Reading the interface of a nanobody designed against a Chitinophaga DUF7674 protein

The target was a DUF7674 domain-containing protein from Chitinophaga: MINQYEVPALIEDTVPVLRKALHQFPAVFHIYETVTCLSNYTLQQLRERHYSRAMPCLQLAGRLYERGNAVVKSAIEAHFLPALSAIPVADAVNRIKLYSLIPASLYNQFIQQQLSGHTQINPQ

The starting binder was a 115-residue nanobody: QLQLVESGGGLVQAGGSMRLSCAASRNIDDDIVGWHRQAPGKQRELVAKIGGGTTDYADSVKGRFTISRDNTKNTVYLQMNSLKVEDTAVYYCAAFDSENNAPYWGQGTQVTVSS

Folding the sequences together gives this model.
């Protein structure tokens, strides 16, 4: 189980370019800001269609969601997944690529957020 | 409107194998198609997905389950090997259609793994 105090180091190991940003504040005590650094970077790479850079970020978020404690899972749901909705609906090619790259552990939660609360045949 | 029909479910002994099929009413080459499952009292989870040139699996099924696609038949398969009692669930096929920006769900097929 991954706790919130481990997350900054895991991000730095996976995405070394974020080390400087994470060292601008006491990241081990600010899980939401820490996860927001990851989500902003991931969104930027997706907007620029740098999928090779976005994929490790998505995989890390998936691992954090699957293996994280309740605090870490909540941060992914509240601060990582919503950022992915900023990819425009009209950019269908980019959205299909995003959906293909989202890890299995996050996929159902992401789809539920995209539906804006609409009821499905098999609700969550 | 896209329609999805699952088949192939049933009763199987632990350690056994089963193949599920998801037949689509139209070509789904450009869709993301997933197999999801929901066990009694649990939340629905993605088991496997295929599309955009990739496949992905839940950790609990890696090495045991294989998702595949036959585009000539508009059908997606889930080959399930080394089945465990904890694989017991209703299995749902879902496709994400980028033109309508919404998932389409099948009605589900029951898989029961007995010890």
């Amino acid at each position: 189980m991954i706790n919130q105090y481990e997350v900054p180091a895991l991000i730095e190991d996976t995405v070394p370019v974020l080390r400087k940003a994470l060292h601008q504040f006491p990241a081990v005590f600010h899980i939401y800001e820490t996860v927001t650094c990851l989500s902003n970077y991931t969104l930027q790479q997706l907007r620029e269609r740098h999928y090779s850079r976005a994929m490790p970020c998505l995989q890390l978020a998936g691992r954090l969601y699957e293996r994280g404690n309740a605090v870490v899972k909540s941060a992914i749901e509240a601060h990582f997944l919503p950022a992915l909705s900023a990819i425009p609906v009209a950019d269908a090619v980019n959205r299909i690529k995003l959906y293909s790259l989202i890890p299995a552990s996050l996929y159902n939660q992401f789809i539920q957020q995209q539906l804006s609360g609409h009821t499905q045949i098999n609700p969550q | 409107q896209l329609q999805l029909v699952e088949s192939g479910g049933g009763l199987v002994q632990a350690g056994g194998s089963m193949r599920l099929s998801c037949a689509a009413s139209r070509n789904i080459d450009d869709d993301i198609v997933g197999w999801h499952r929901q066990a009694p009292g649990k939340q629905r989870e993605l088991v496997a997905k295929i599309g955009g040139g990739t496949t992905d699996y839940a950790d609990s099924v890696k090495g045991r389950f294989t998702i595949s696609r036959d585009n000539t038949k508009n059908t997606v398969y889930l080959q399930m090997n080394s089945l465990k009692v904890e694989d017991t669930a209703v299995y749902y096929c879902a496709a994400f259609d980028s033109e309508n920006n919404a998932p389409y769900w099948g009605q589900g097929t029951q898989v029961t793994v007995s010890s």

The site was largely helical, mixing nonpolar side chains with accessible backbone groups. The target's Ile96, Tyr99, Ser100, Ala104, Tyr107, Ile111 and Leu115 met the nanobody's three binding loops (CDR1 to CDR3) and part of its framework. Numbering here is sequential along each chain and follows no antibody scheme.

All structures and binding effects were computed, not measured. Each mutant was made from, and compared with, the best design so far, called the reference.

The first mutation, I32S, replaced a CDR1 isoleucine that rested against the target's Ser100 and Tyr107. With I32S, the binder was predicted to hold the target less firmly. No reliable pose emerged, but a small polar serine probably gave up useful nonpolar packing.

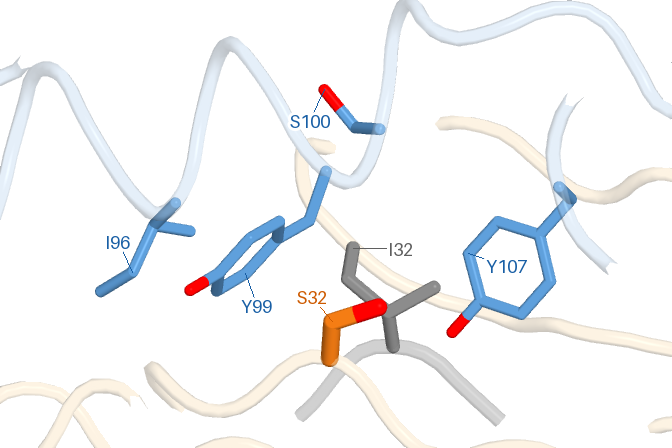
I32S near target Ile96, Tyr99, Ser100 and Tyr107, with the old side chain gray, the new one orange and target residues blue. These views use one predicted model apiece and draw its polar contacts as dashes; a bond that most other predictions lack is treated as absent in the text.

D30L changed a CDR1 aspartate that grazed the target's Ile96. It was expected to improve binding greatly, and this mutant became the reference. Leu30 still only grazed Ile96, but the pose shifted. Binder Ile32 gained target Tyr99, binder Ser98 traded Ile96 for Arg95 and Tyr99, and framework His36 and Arg44 lost their contacts. Removing a charge beside a nonpolar residue may have helped, though so light a contact hardly explained the whole gain.

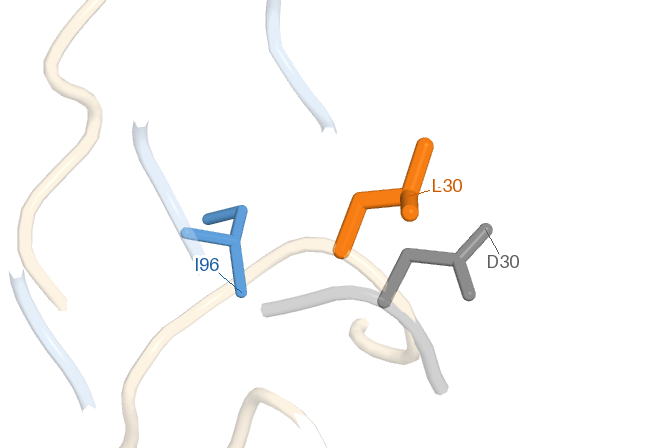
D30L beside target Ile96.

N101D put a charge on a CDR3 position that now brushed the target's Gln114 and Leu115. In predicted binding, it was a large step backward. The complex could not be modelled with confidence. Aspartate resembles asparagine in shape, so the charge or the lost hydrogen-bond donor was the likely cause.

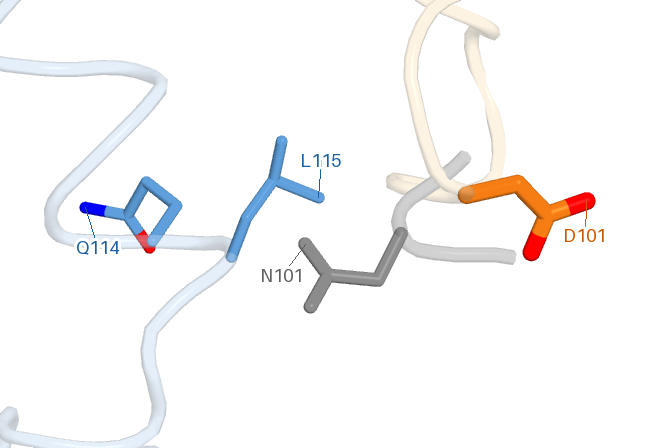
N101D beside target Gln114 and Leu115.

G52D replaced a CDR2 glycine at the fringe of the target's Ile96, Lys97 and Ser100. The mutant's modelled binding outperformed the reference, and G52D was carried forward with D30L. Asp52 touched the same residues lightly. Binder Lys49 gained packing against target Ala104, and a hydrogen bond to target Ser100 passed from binder Thr54 to the backbone of Gly51. Attraction to Lys97 may have contributed, although no salt bridge appeared.

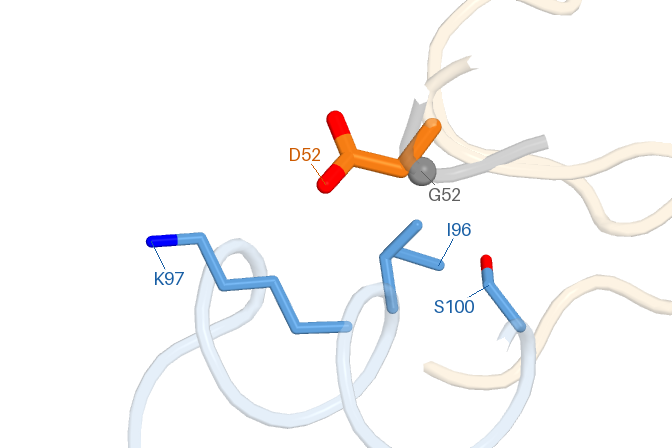
G52D beside target Ile96, Lys97 and Ser100.

Y57F removed the hydroxyl from a CDR2 tyrosine that just reached the target's Ala104. According to the structural model, binding was essentially unaffected, and the reference stood. Phe57 made the same marginal contact, suggesting that the hydroxyl had contributed little.

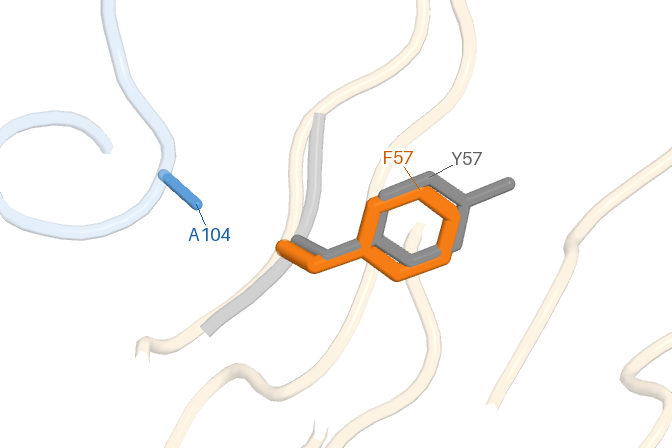
Y57F beside target Ala104.

N101I replaced the binder's Asn101, by now hydrogen-bonded to the backbone of target Gln114. With isoleucine there, the binder's predicted hold was far weaker. No dependable pose was found. Isoleucine's side chain could not have made that bond, and its branching may also have suited the loop poorly.

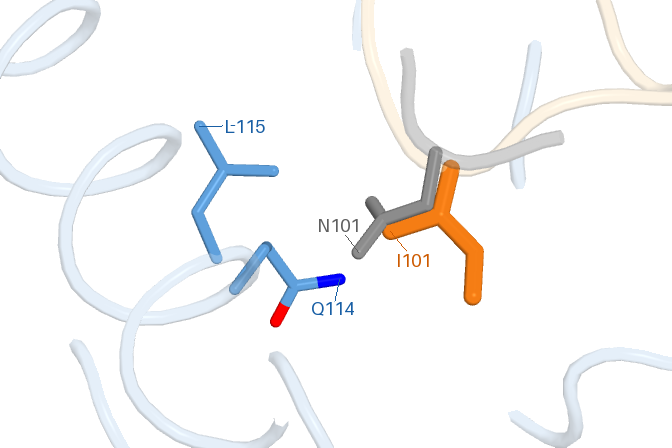
N101I beside target Gln114 and Leu115.

D56W changed a CDR2 aspartate that lay against the target's Ala104 and hydrogen-bonded to its backbone. It was expected to weaken binding severely. The binder's placement became uncertain, plausibly because a bulky ring could not stand in for a short polar group so near the target's backbone.

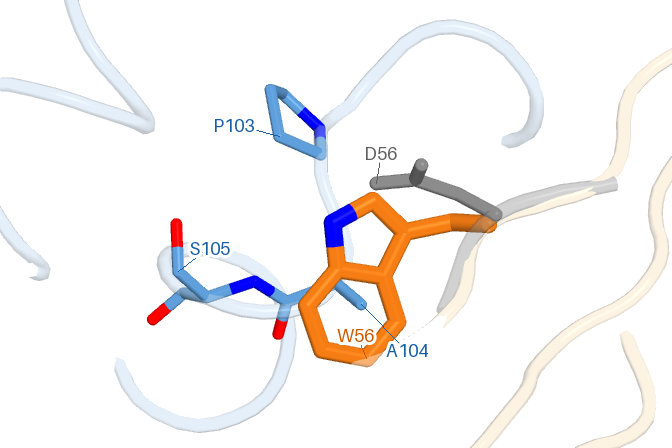
D56W beside target Pro103, Ala104 and Ser105.

G51Q added a side chain to the binder's Gly51, whose backbone bonded to target Ser100. In computed binding, this was a major setback. There was no trustworthy pose to inspect, but glycine probably allowed a close approach that left no room for glutamine.

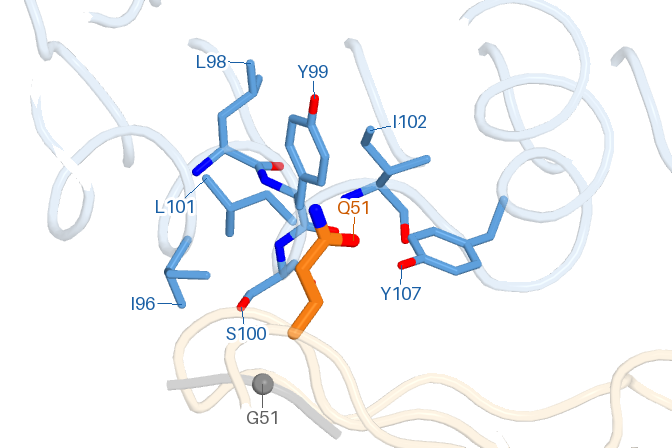
G51Q near target Ile96, Tyr99, Ser100, Ile102 and Tyr107.

K49M replaced a CDR2 lysine that hydrogen-bonded to the backbones of target Tyr99, Ser100 and Ile102 while leaning on Ala104 and Tyr107. The mutant's predicted binding fell far short of the reference. Its new contacts could not be established. Methionine keeps a long flexible chain but lacks the ammonium group that donates to backbone carbonyls, so those bonds were probably the critical loss.

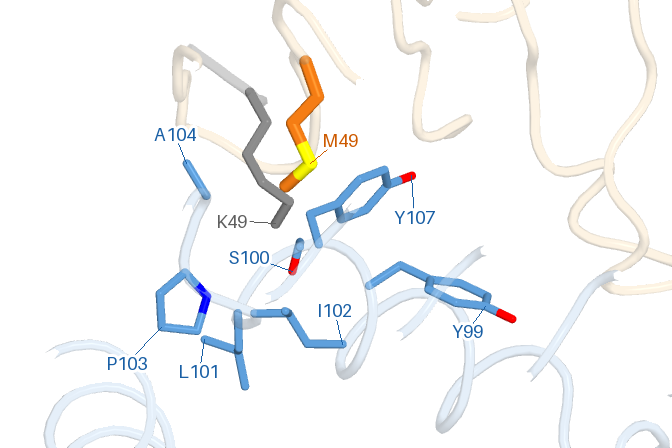
K49M near target Tyr99, Ser100, Ile102, Ala104 and Tyr107.

S98V changed a CDR3 serine that touched the target's Arg95 and Tyr99, bonding to Arg95 through both backbone and side chain. According to the model, it increased binding, and it joined D30L and G52D in the reference. Val98 lost the side-chain bond, kept the other contacts and added target Ile96. Elsewhere, binder Phe96 reached target Leu115, binder Gly51 lost its bond, and binder Lys62 neared the like-charged target Arg67. The extra nonpolar packing apparently outweighed the costs.

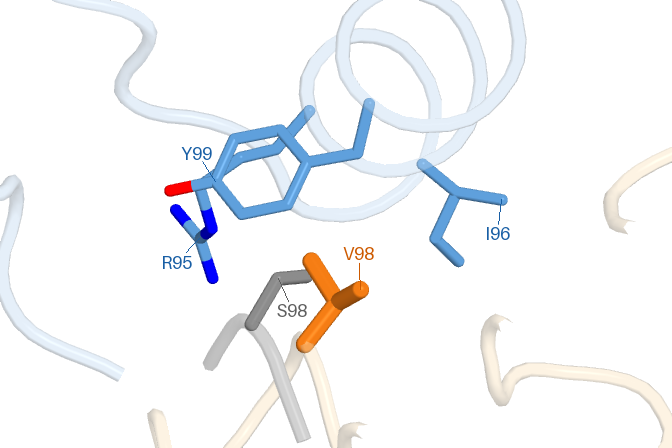
S98V beside target Arg95, Ile96 and Tyr99.

P103S replaced a CDR3 proline seated against the target's Leu115. With P103S, the binder was predicted to hold about as firmly, so the reference stayed. Ser103 only skimmed target Ile111 and Leu115, and binder Ile32 lost target Ser100. New contacts from binder Gly51, Glu99 and Asn101 to target Ser100, Ala92 and His118, respectively, may have compensated.

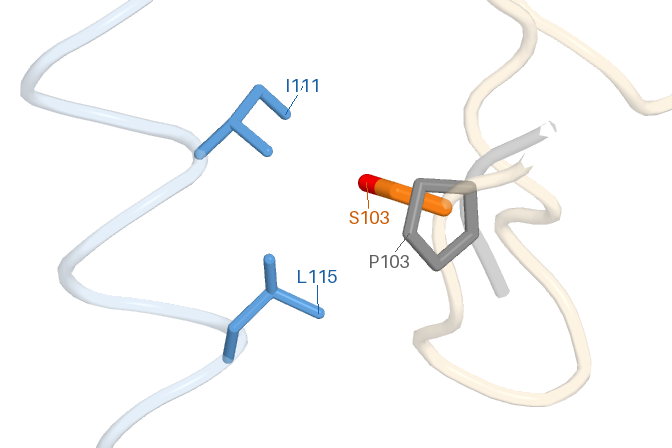
P103S beside target Ile111 and Leu115.

I32L altered the binder's Ile32, which now nestled against target Tyr99, Ser100 and Tyr107. It was expected to weaken binding sharply. No convincing pose resulted. Leucine has the same size but branches differently, so this and I32S suggested that shape mattered as well as nonpolar character.

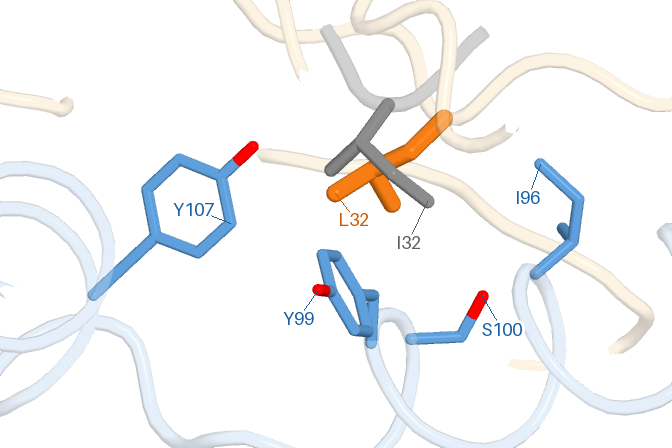
I32L near target Ile96, Tyr99, Ser100 and Tyr107.

F96L removed a CDR3 ring that contacted the target's Tyr99, Ile111 and Leu115. In predicted binding, it was neither a gain nor a loss, and it was not kept. Leu96 retained Tyr99 and Ile111, while binder Glu99 gained packing with target Ala92 and a backbone hydrogen bond to Arg95. A smaller nonpolar side chain seemed sufficient.

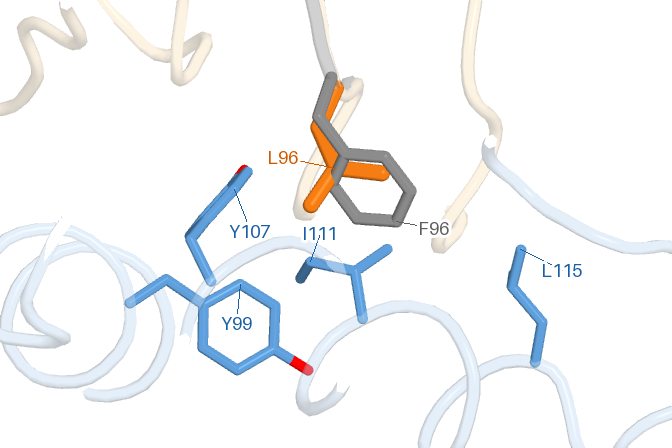
F96L near target Tyr99, Tyr107, Ile111 and Leu115.

N101M replaced the binder's Asn101, which in this reference lay against target Ile121. The mutant's modelled binding underperformed the reference. The pose shifted, with Met101 settling against target Ser85, Arg95 and Tyr99. Binder His36 and Gly51 gained hydrogen bonds, but binder Leu30 lost target Ile96, and Lys49 lost both its bond to target Tyr99 and its packing with Ala104. The new contacts probably came at the expense of more valuable ones.

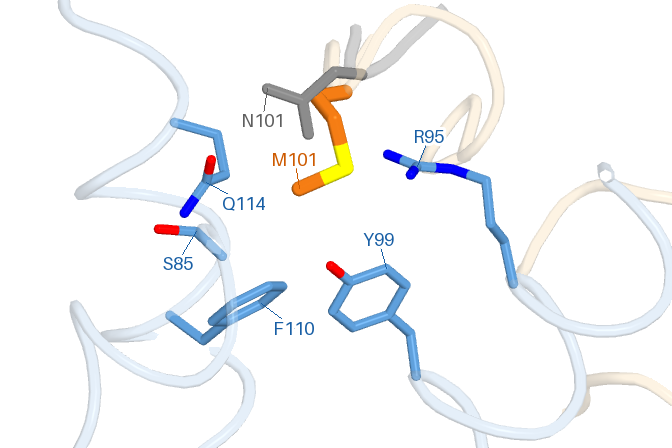
N101M near target Ser85, Arg95, Tyr99, Phe110 and Gln114.

N100P changed a CDR3 asparagine with no persistent target contact. According to the model, it decreased binding greatly. Pro100 made no lasting contact either. Among other changes, binder Glu99 gained a salt bridge to target Arg95, while binder Leu30 and Phe96 lost target Ile96 and Leu115, respectively. These exchanges did not clearly explain the drop; proline's restricted backbone may have distorted the loop.

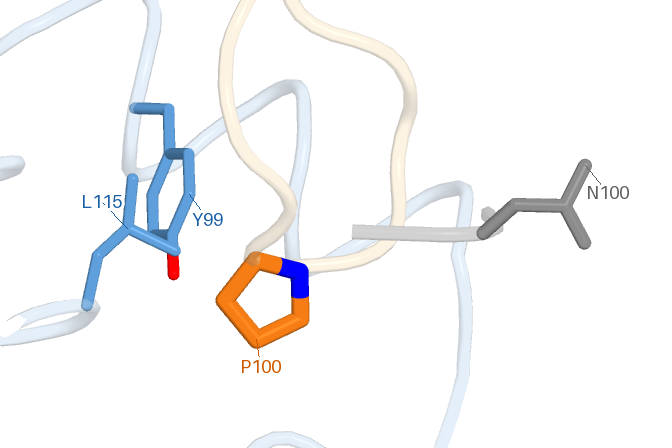
N100P with target Tyr99 and Leu115.

I28V shortened a CDR1 isoleucine that did not consistently touch the target. With I28V, the predicted hold was about as firm, and the reference was retained. Val28 also stayed out of the interface, which probably explained the tolerance.

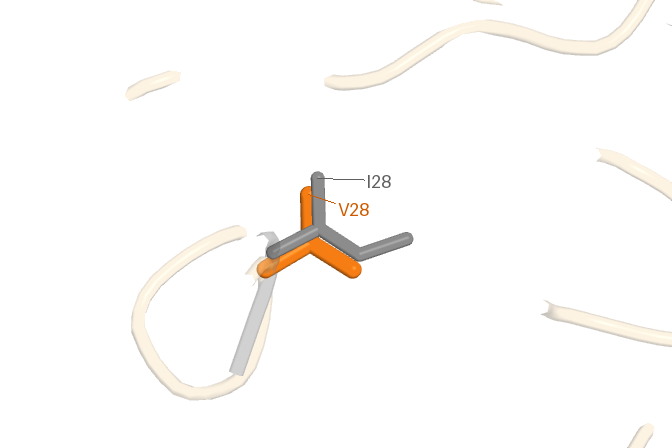
I28V, with no target residue close enough to draw.

K49Y replaced the binder's Lys49, still bonded to the backbones of target Tyr99, Ser100 and Ile102 and resting against Ala104 and Tyr107. It was expected to weaken binding greatly. The binder could not be placed reliably. Like methionine, tyrosine presumably could not reproduce lysine's network of hydrogen bonds.

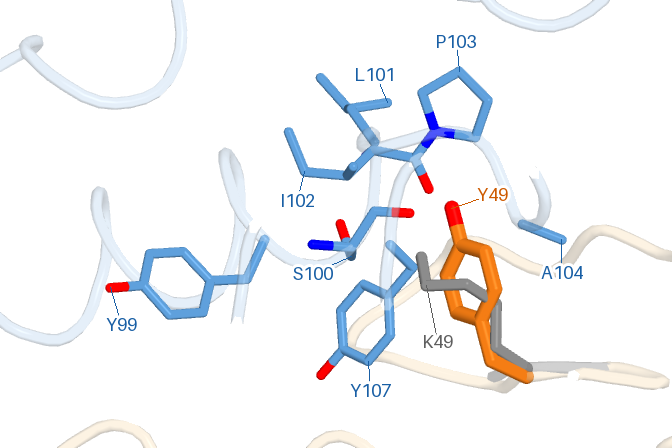
K49Y near target Tyr99, Ser100, Ile102, Ala104 and Tyr107.

The best design carried D30L, G52D and S98V. Its predicted binding was far better than that of the starting nanobody, and in its confidently modelled interface all three new side chains lay against the target's Ile96.

Its sequence was: QLQLVESGGGLVQAGGSMRLSCAASRNIDLDIVGWHRQAPGKQRELVAKIGDGTTDYADSVKGRFTISRDNTKNTVYLQMNSLKVEDTAVYYCAAFDVENNAPYWGQGTQVTVSS

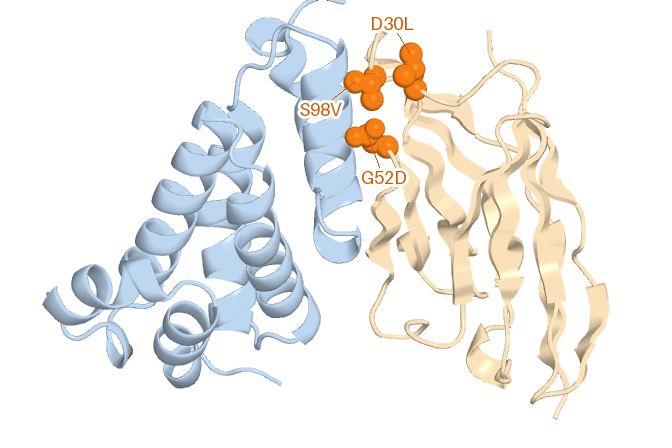
The final complex, with the target pale blue, the binder pale orange and side chains that differ from the start as orange spheres.

Overall, the predictions favored a binder that combined polar contacts to the target's backbone with well-fitted nonpolar packing. In CDR2, that meant keeping Lys49 and Asp56 for their hydrogen bonds, glycine at 51, and choosing aspartate over glycine at 52. Around the target's Ile96, Tyr99 and Tyr107, they favored binder Leu30, Val98 and specifically isoleucine at 32. Binder positions 28, 57, 96 and 103 each tolerated the one substitution tried.

The predictions argued against bulky residues at binder positions 51 and 56, uncharged replacements for Lys49, serine or leucine at 32, and proline at 100. At 101 they preferred neutral, polar asparagine to the acidic and nonpolar alternatives tried, even though its partner on the target changed from one reference to the next.